# A helical minibinder against a Hymenobacter thioredoxin

The target was a thioredoxin from Hymenobacter, with this sequence: MPFSPPSPALSSDTAVLLVLLAPASEAQQQTHVAASLRALQRRLGTAVRVMKIDEARHPTVVRSFGTPELPACVLVRQGVELWRQQGLPEDEASVTRLLAAAGPA

The starting design was a helical minibinder of 71 residues: MSIIEKLLEIAKKGFLKALKMGEKKAEKLMIKVFQKIAELIEKYGVEDADKVFKYVDELFKKLKKKLEKKQ

Predicted starting complex, target first:
């Protein structure tokens, strides 16, 4: 009889970074944002999951966050908002702050 | 019941609860519901997340419309 662990990884309390995006008017801007978010996800590893939320697709939800401008980021874990920022976290200092906010301390 | 159906049920339950609240509390509840749904989508690797977010956005629209008619 094969023994298989039943394991969904349900115990992971991975934080989610919601990235709220304004509609892009140019393909060049869309490509830049996508590359930035891909690079961001790689630097965050498994500590934080990046989720893109487009105002063009989900306008009422995005506007309800009440951020003064887009793009903006909102970090959540276990239904609690830990942190938010205007703009994308593109430099090392921003990524370090994000990882610190997501981590245990 | 599929994970998508469970997520839609969470959204609907939150919406029905929000309808019993004042405007500020209702909007805060729906934002918390959306954030919880986003966490579950990432936790379980849900591929068809856009369908769930569209449903939540529609519930936000309905909520705002109903709260406006009270005032």
């Amino acid at each position: 009889m094969p023994f298989s662990p039943p394991s969904p990884a349900l115990s992971s309390d991975t934080a989610v970074l919601l990235v709220l995006l304004a509609p892009a008017s140019e393909a060049q801007q869309q490509t830049h944002v996508a590359a930035s978010l891909r690079a961001l996800q790689r630097r965050l590893g498994t500590a934080v999951r990046v989720m893109k939320i487009d105002e063009a697709r989900h306008p009422t939800v995005v506007r309800s966050f009440g951020t003064p401008e887009l793009p903006a980021c909102v970090l959540v874990r276990q239904g609690v908002e830990l942190w938010r920022q205007q703009g994308l976290p593109e430099d090392e200092a921003s990524v370090t702050r994000l990882l610190a906010a997501a981590g245990p301390a | 019941m599929s994970i998508i159906e469970k997520l839609l049920e969470i959204a609907k339950k939150g919406f029905l609860k929000a309808l019993k609240m004042g405007e500020k509390k209702a909007e805060k509840l729906m934002i918390k519901v959306f954030q919880k749904i986003a966490e579950l989508i990432e936790k379980y690797g849900v591929e068809d997340a856009d369908k769930v977010f569209k449903y939540v956005d529609e519930l936000f629209k309905k909520l705002k419309k109903k709260l406006e008619k009270k005032q």

The binder's second helix lay across a hydrophobic patch formed by the target's Met51, Ile53, Val61 and Phe65, and reached the backbone from Arg77 to Gly79. Its third helix ran beside the target's Arg57, His58 and the helix carrying Thr60 and Ser64.

All structures and binding outcomes here were estimated by computation, and none was measured. Each variant was built on the incumbent, the best design up to that point, and compared with it.

## The target's helix and N-terminal loop

With phenylalanine 60 changed to methionine, the binder was predicted to bind far better. Phe60 had rested against the target's Thr60, Val61 and Ser64. Met60 kept Thr60 and Val61, while the binder's Glu27 took up Ser64 and its Lys61 left Thr60. A flexible chain may fit against this helix more easily than a rigid ring, although the contacts hardly explain so large a gain. This variant became the incumbent.

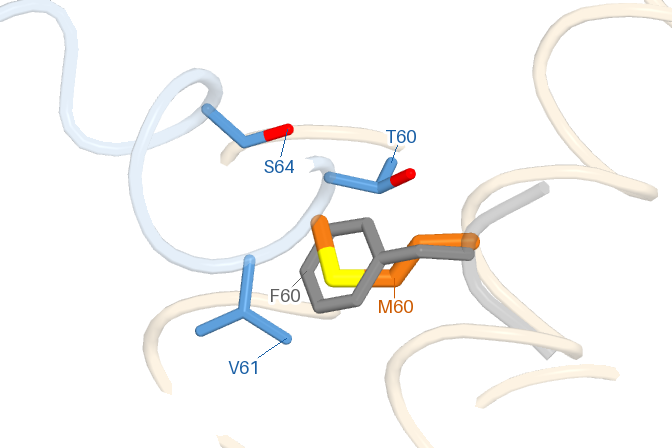
Phenylalanine 60 to methionine, with the old side chain gray, the new one orange, and the target's Thr60, Val61 and Ser64 blue. Throughout, dashed lines are the polar contacts of just the one model drawn; some don't hold up in repeat predictions, and the text doesn't count them.

Lysine 43 to glutamate amounted to a predicted improvement. The lysine had simply leaned on the target's Ser12. Glutamate kept that contact and hydrogen-bonded to the backbone of Asp13 and Thr14 and to the Thr14 side chain. The binder's Lys6, Glu39 and Leu40 also engaged this loop. A carboxylate can accept hydrogen bonds that lysine cannot, which probably helped secure the loop. Glu43 was carried forward.

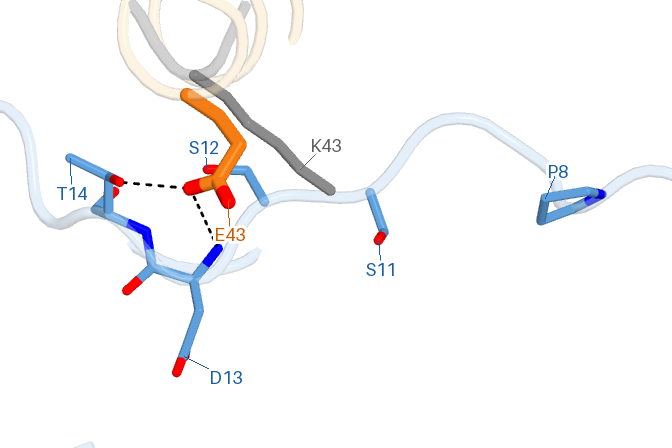
Lysine 43 to glutamate, with the target's Pro8 and Ser11 through Thr14.

Glycine 14 to alanine was judged inconsequential for predicted binding. Neither residue, in the binder's first helix, made lasting contact with the target. Glu43 lost its bonds to the target's backbone at no apparent cost, suggesting that those particular bonds were dispensable. The incumbent kept its glycine.

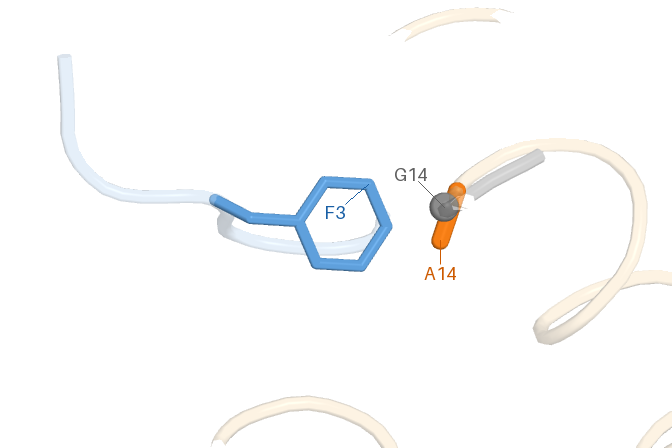
Glycine 14 to alanine, with the target's Phe3.

## Around the target's Arg57 and His58

For valine 56 to glutamine, the calculation gave much weaker binding. Val56, in the third helix, had only grazed the target's Val61, yet the variant could not be placed reliably on the target. A longer, polar side chain may have disturbed hydrophobic packing within the binder or beneath the interface. The replacement was dropped.

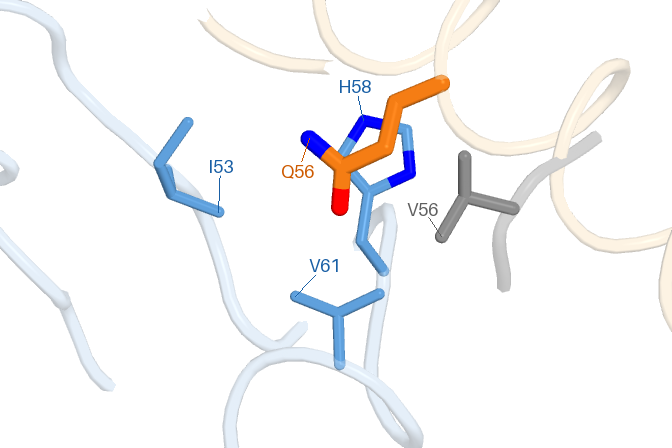
Valine 56 to glutamine, laid onto the earlier design's pose, with the target's Ile53, His58 and Val61.

When glutamate 42 to proline, phenylalanine 53 to serine, lysine 54 to glutamate and aspartate 57 to asparagine were combined, the binder ended up far worse in the prediction. No dependable binding mode emerged. In the incumbent, Glu42 had touched the target's Val16, Arg49 and Met51, and Phe53 had covered Met51, Ile53 and His58. The binder's Lys54 had brushed His58, while its Asp57 bonded to the backbone of Thr60 and Val61. A proline within a helix and the loss of an aromatic ring were both plausible causes, but could not be separated. None of the four was kept.

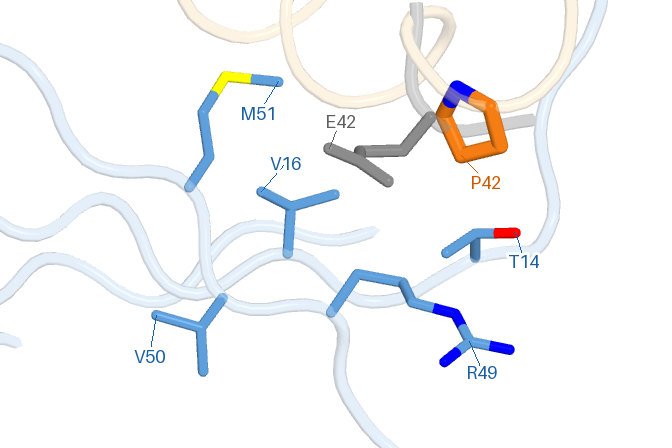
Glutamate 42 to proline, laid onto the earlier design's pose, with the target's Thr14, Val16, Arg49, Val50 and Met51.

Aspartate 50 to arginine came out as a large predicted setback and was discarded. The aspartate had formed a salt bridge with the target's Arg57 and a hydrogen bond with His58, whereas arginine made only glancing contact with Arg57. Exchanging an attractive pair for neighboring positive charges was the likely cost.

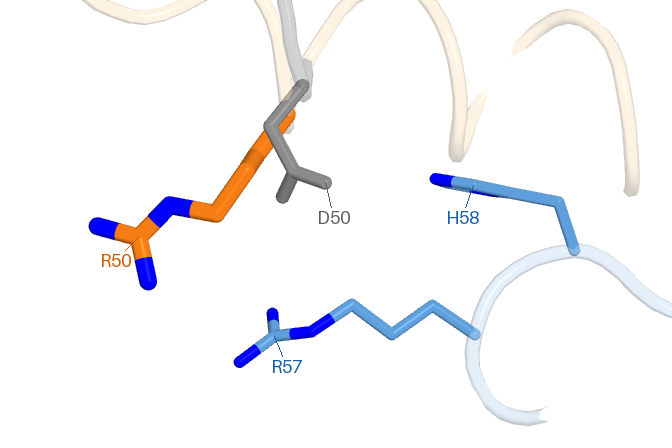
Aspartate 50 to arginine, with the target's Arg57 and His58.

## The second helix and the target's sheet

A variant combining lysine 6 to arginine, glutamate 39 to glutamine, tyrosine 44 to leucine and methionine 60 to leucine was judged strongly detrimental to modelled binding. Positions 6 and 44 both let go of the target's Leu10, and the tyrosine's hydrogen bond to the Ser11 backbone vanished. Gln39 still bonded to the target's Gly79 backbone but no longer to Gln78, and Glu43 lost its bonds to Thr14. Leu60 touched the same residues as methionine had. The damage seemed to lie along the loops, though no single replacement could be blamed, and the incumbent stood.

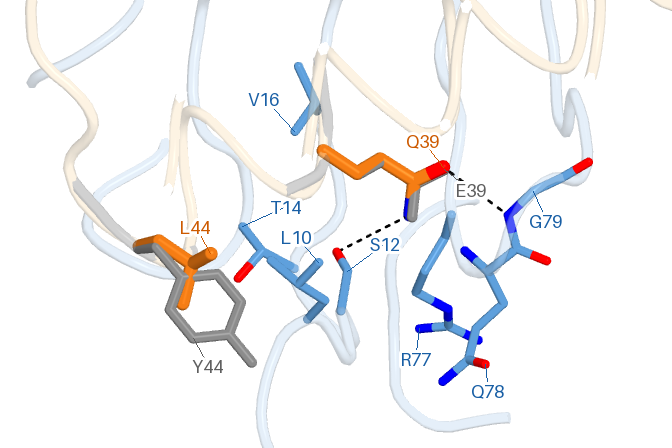
Glutamate 39 to glutamine and tyrosine 44 to leucine, with the target's Leu10, Ser12, Thr14, Val16 and Arg77 through Gly79.

Isoleucine 31 to lysine, isoleucine 41 to valine, glutamate 42 to valine and lysine 54 to aspartate together gave tighter computed binding. Lys31 kept the target's Phe65, lost Ser64 and sat near the like charge of Arg84. Val41 stayed on Met51, while Val42 kept Val16 and Arg49 but left Met51. Where Lys54 had only skimmed the target's His58, Asp54 hydrogen-bonded to it and formed a salt bridge with Arg57. The binder's Phe34 also reached Leu18, although Glu27 lost Ser64. The new acid was an appealing explanation, but it was never tested alone. All four replacements passed into the new incumbent.

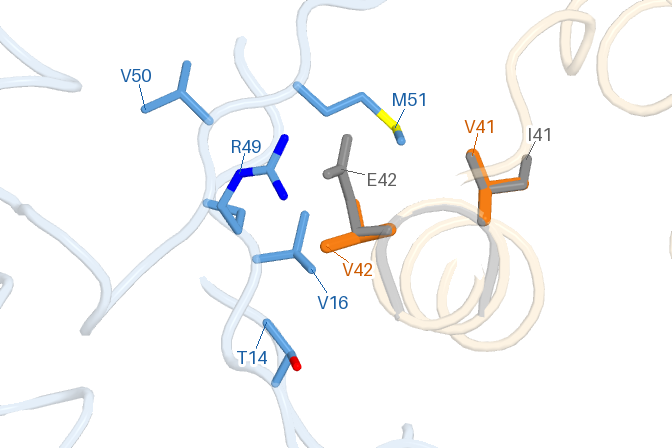
Glutamate 42 to valine and isoleucine 41 to valine, with the target's Thr14, Val16, Arg49, Val50 and Met51.

Taking lysine 31 to glutamate left the binder with worse predicted binding. Glu31 kept the target's Phe65 and made a salt bridge with Arg84, but it also approached the negative Glu81. Meanwhile the binder's Glu39 lost the target's Val16 and its bond to the Arg77 backbone. With both charges present on the target, the reversal apparently traded one repulsion for another while disturbing contacts farther along the helix. Lys31 stayed.

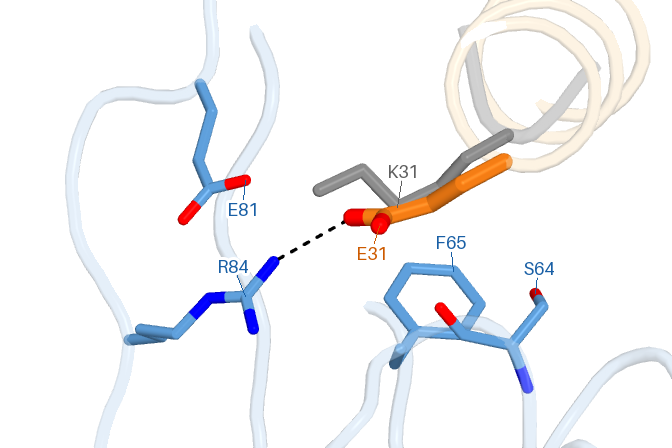
Lysine 31 to glutamate, with the target's Ser64, Phe65, Glu81 and Arg84.

The combination of glutamate 43 to asparagine, phenylalanine 53 to tryptophan, aspartate 54 to proline and lysine 61 to aspartate was a severe setback in the model, and was abandoned. The variant found no convincing position on the target. It altered the binder's links to the target's Thr14 (from Glu43), Met51 and Ile53 (from Phe53), and Arg57 and His58 (from Asp54), as well as a marginal contact with Thr60 (from Lys61). Proline could have distorted the third helix and tryptophan could have crowded the interface, but their shares remained unknown.

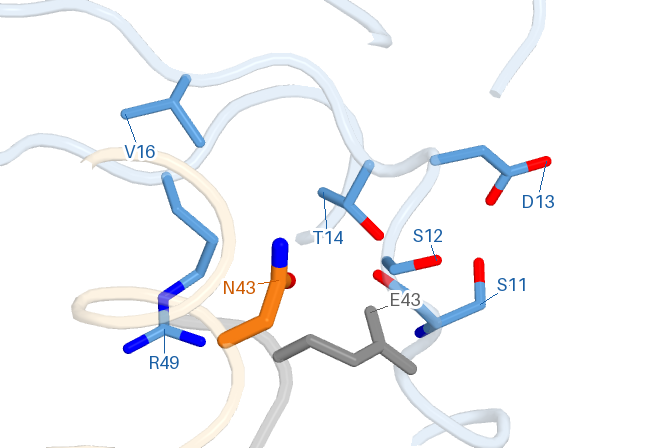
Glutamate 43 to asparagine, with the target's Ser11 through Thr14, Val16 and Arg49.

## The rim near the target's Thr60 and Leu10

The predicted verdict on lysine 61 to leucine was that it made little difference. Both side chains merely skimmed the target's Thr60, so a hydrophobic residue probably had little surface to bury. It was not adopted.

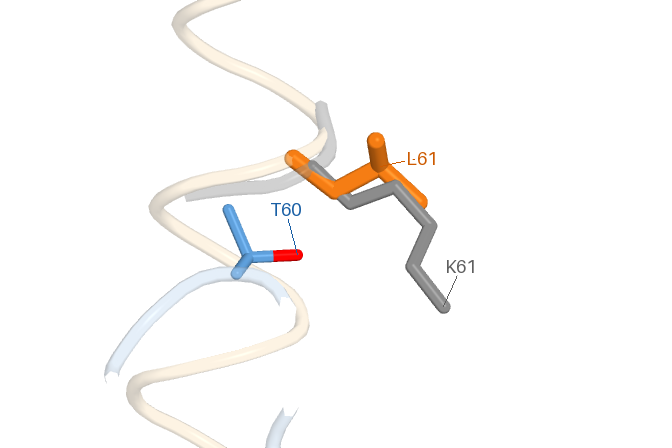
Lysine 61 to leucine, with the target's Thr60.

Lysine 61 to tyrosine left computed binding essentially unaltered. The ring had no more purchase on the target's Thr60 than lysine did, and the binder's Met60 slipped off Ser64 without evident penalty. The incumbent was retained.

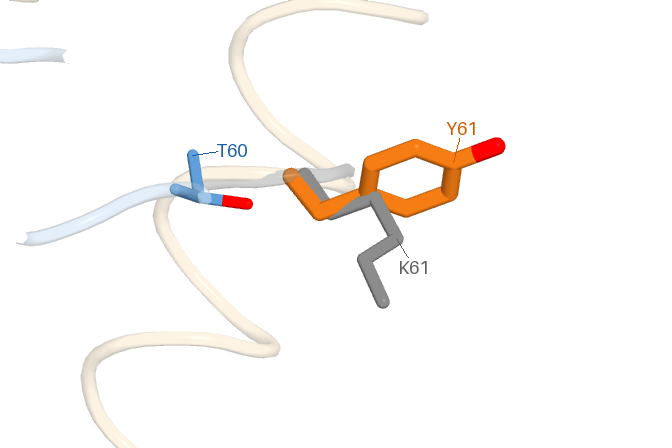
Lysine 61 to tyrosine, with the target's Thr60.

As for lysine 6 to leucine, the binder was expected to bind about as well as before. Either residue lay against the target's Leu10, and the binder's Lys61 moved closer to Thr60. Lysine's aliphatic stem presumably already supplied what leucine could offer, and Lys6 remained.

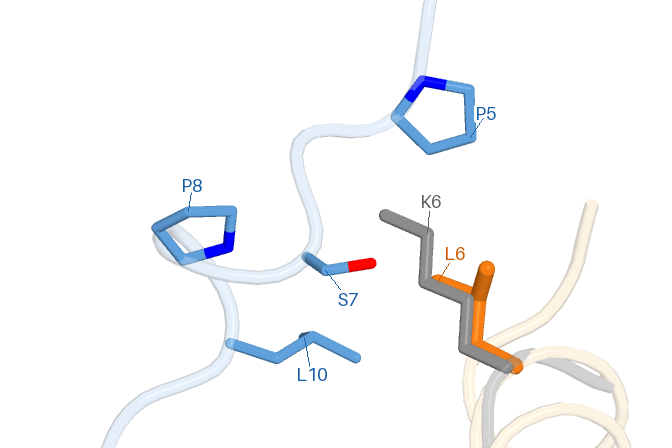
Lysine 6 to leucine, with the target's Pro5, Ser7, Pro8 and Leu10.

## The target's loops and hydrophobic patch

Glutamate 39 to isoleucine was a major predicted setback. Glu39 had nestled among the target's Val16, Val76, Arg77 and Gln78, hydrogen-bonding to the backbone from Arg77 to Gly79. Isoleucine, whose side chain cannot make such bonds, kept only a faint contact with Val16. The binder shifted, Ala38 leaving the target's Met51 and both Lys6 and Leu40 leaving Leu10. This suggested that the glutamate fixed the helix in position, and it was kept.

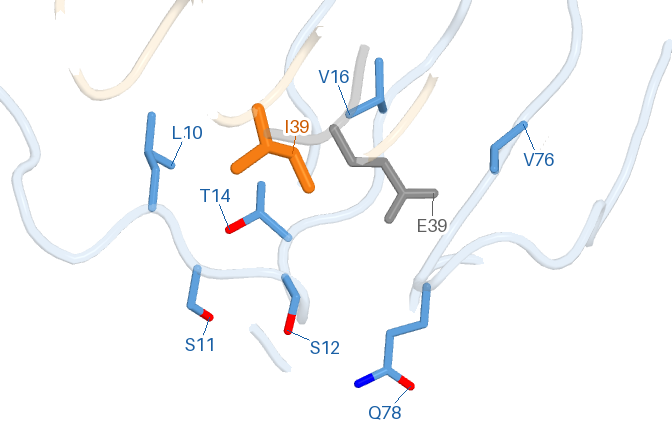
Glutamate 39 to isoleucine, with the target's Leu10, Ser11, Ser12, Thr14, Val16, Val76 and Gln78.

Glutamate 43 to proline was likewise predicted to be highly detrimental. The glutamate's contact with the target's Ser12 and hydrogen bond to Thr14 disappeared, and its neighbors Glu39, Val42 and Tyr44 each lost an interaction too. Proline lacks the backbone NH that a helix needs, so local distortion probably compounded the loss of the side chain. The variant was set aside.

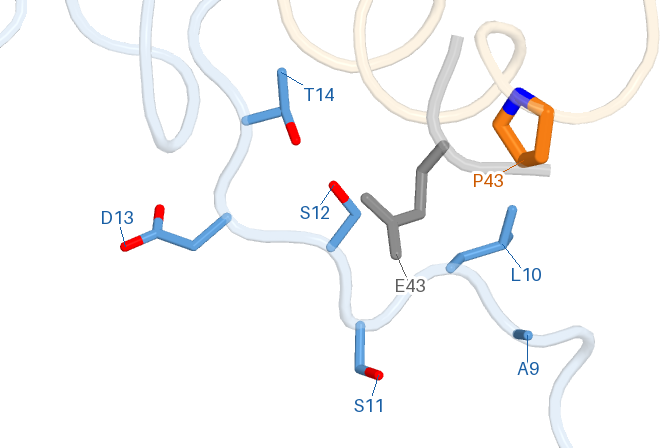
Glutamate 43 to proline, with the target's Ala9 through Thr14.

For phenylalanine 34 to lysine, computed binding was far weaker. The ring had sat among the target's Leu18, Ile53, Val61 and Phe65, and with lysine there the model could not settle on a complex. Burying a charge in that nonpolar pocket would be expensive, as would losing the ring's packing. Phe34 stayed.

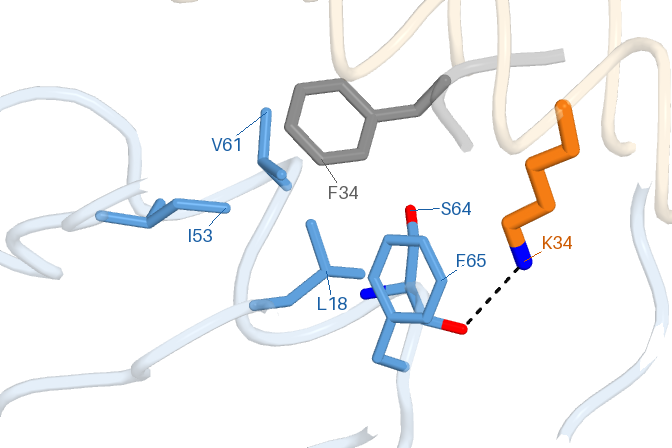
Phenylalanine 34 to lysine, with the target's Leu18, Ile53, Val61, Ser64 and Phe65.

With glutamate 39 changed to histidine, predicted binding ended up worse. His39 touched only the target's Gln78 and made none of the glutamate's backbone bonds. The binder's Gln35 gained Gly79, but Lys6 and Leu40 again came away from the target's N-terminal loop. The penalty was smaller than with isoleucine, yet polarity alone did not seem to substitute for the carboxylate's reach and geometry. The incumbent held.

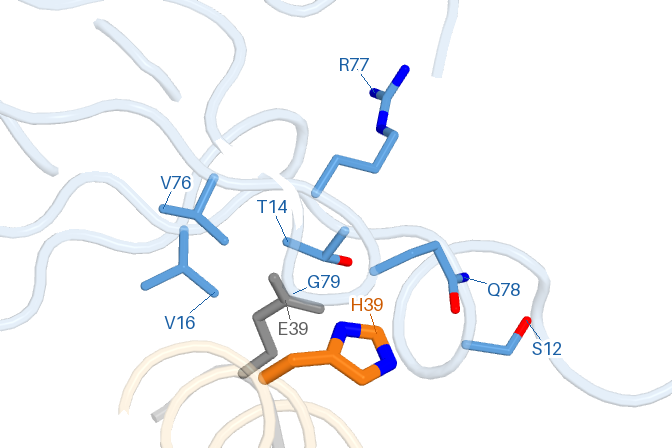
Glutamate 39 to histidine, with the target's Ser12, Thr14, Val16 and Val76 through Gly79.

Lysine 31 to alanine, phenylalanine 34 to isoleucine, alanine 38 to leucine and aspartate 50 to glutamine added up to a large predicted setback, with no trustworthy arrangement of the complex. The replacements shortened the side chain on the target's Phe65, removed the ring from the pocket, added bulk against Met51 and neutralized a partner of Arg57. Any of these might have contributed, and none was carried forward.

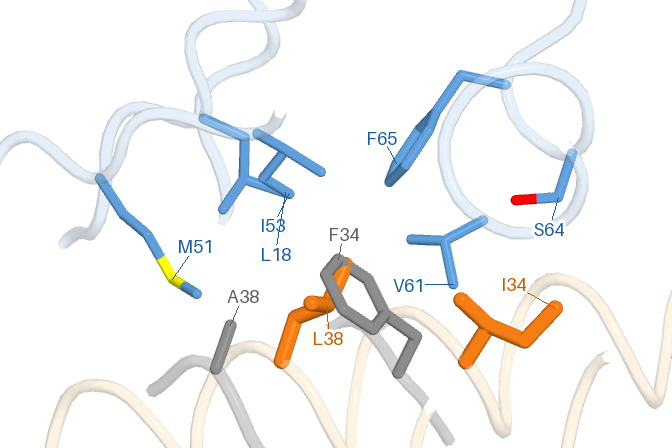
Phenylalanine 34 to isoleucine and alanine 38 to leucine, with the target's Leu18, Met51, Ile53, Val61, Ser64 and Phe65.

Lysine 61 to arginine was judged neutral for predicted binding. Like the lysine, it hardly reached the target's Thr60, consistent with a position facing mostly solvent. The incumbent was unchanged.

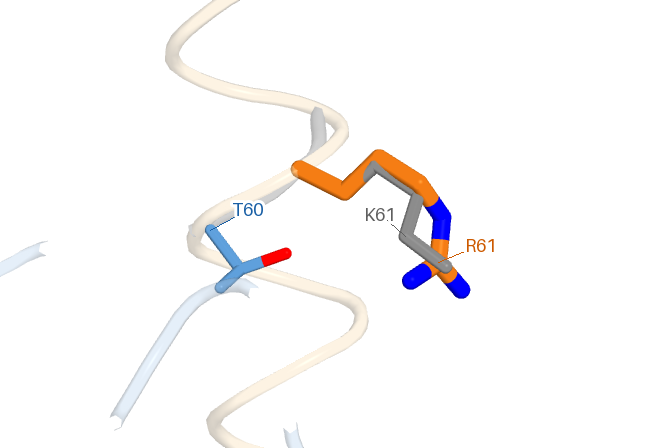
Lysine 61 to arginine, with the target's Thr60.

## What this target wants from a binder

The best design carried Lys31, Val41, Val42, Glu43, Asp54 and Met60. It had a confidently modelled interface and was predicted to bind far better than the starting design.

Its sequence was: MSIIEKLLEIAKKGFLKALKMGEKKAEKLMKKVFQKIAELVVEYGVEDADKVFDYVDELMKKLKKKLEKKQ

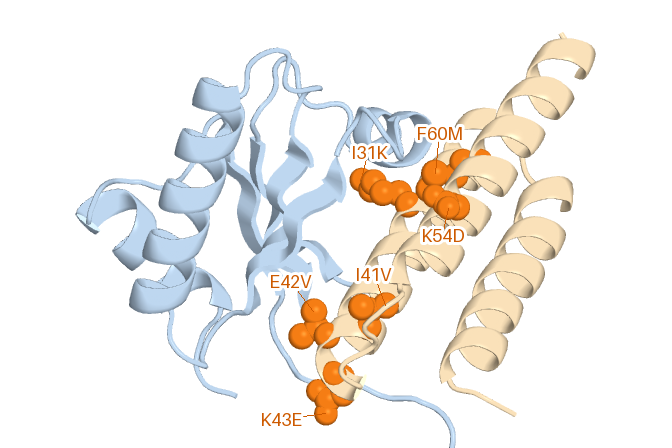
The whole final complex, with the target pale blue, the binder pale orange and the side chains that differ from the start as orange spheres.

The predictions favored a hydrophobic center, with the binder's Phe34 in the pocket of the target's Leu18, Ile53, Val61 and Phe65, and its Phe53 over Met51 and Ile53. Ala38 and Val41 also lay on Met51, though positions 38, 41 and 53 were never varied alone. Against the target's helix, methionine was preferred to phenylalanine at binder position 60, and valine to glutamine at 56.

Around that center, the predictions favored well-placed acids: Glu39 for the target's backbone from Arg77 to Gly79, Glu43 for Thr14, and Asp50 for Arg57. The binder's Asp54 and Asp57 added bonds to the target's Arg57, His58, Thr60 and Val61, but their separate worth was untested. Binder positions 6, 14 and 61 tolerated the single replacements tried and gained nothing from them.

The models argued against a charge at binder position 34, a positive residue at 50, proline at 43 and giving up the carboxylate at 39. They also disfavored glutamate at 31, where a salt bridge came with a like charge close by and lost contacts elsewhere.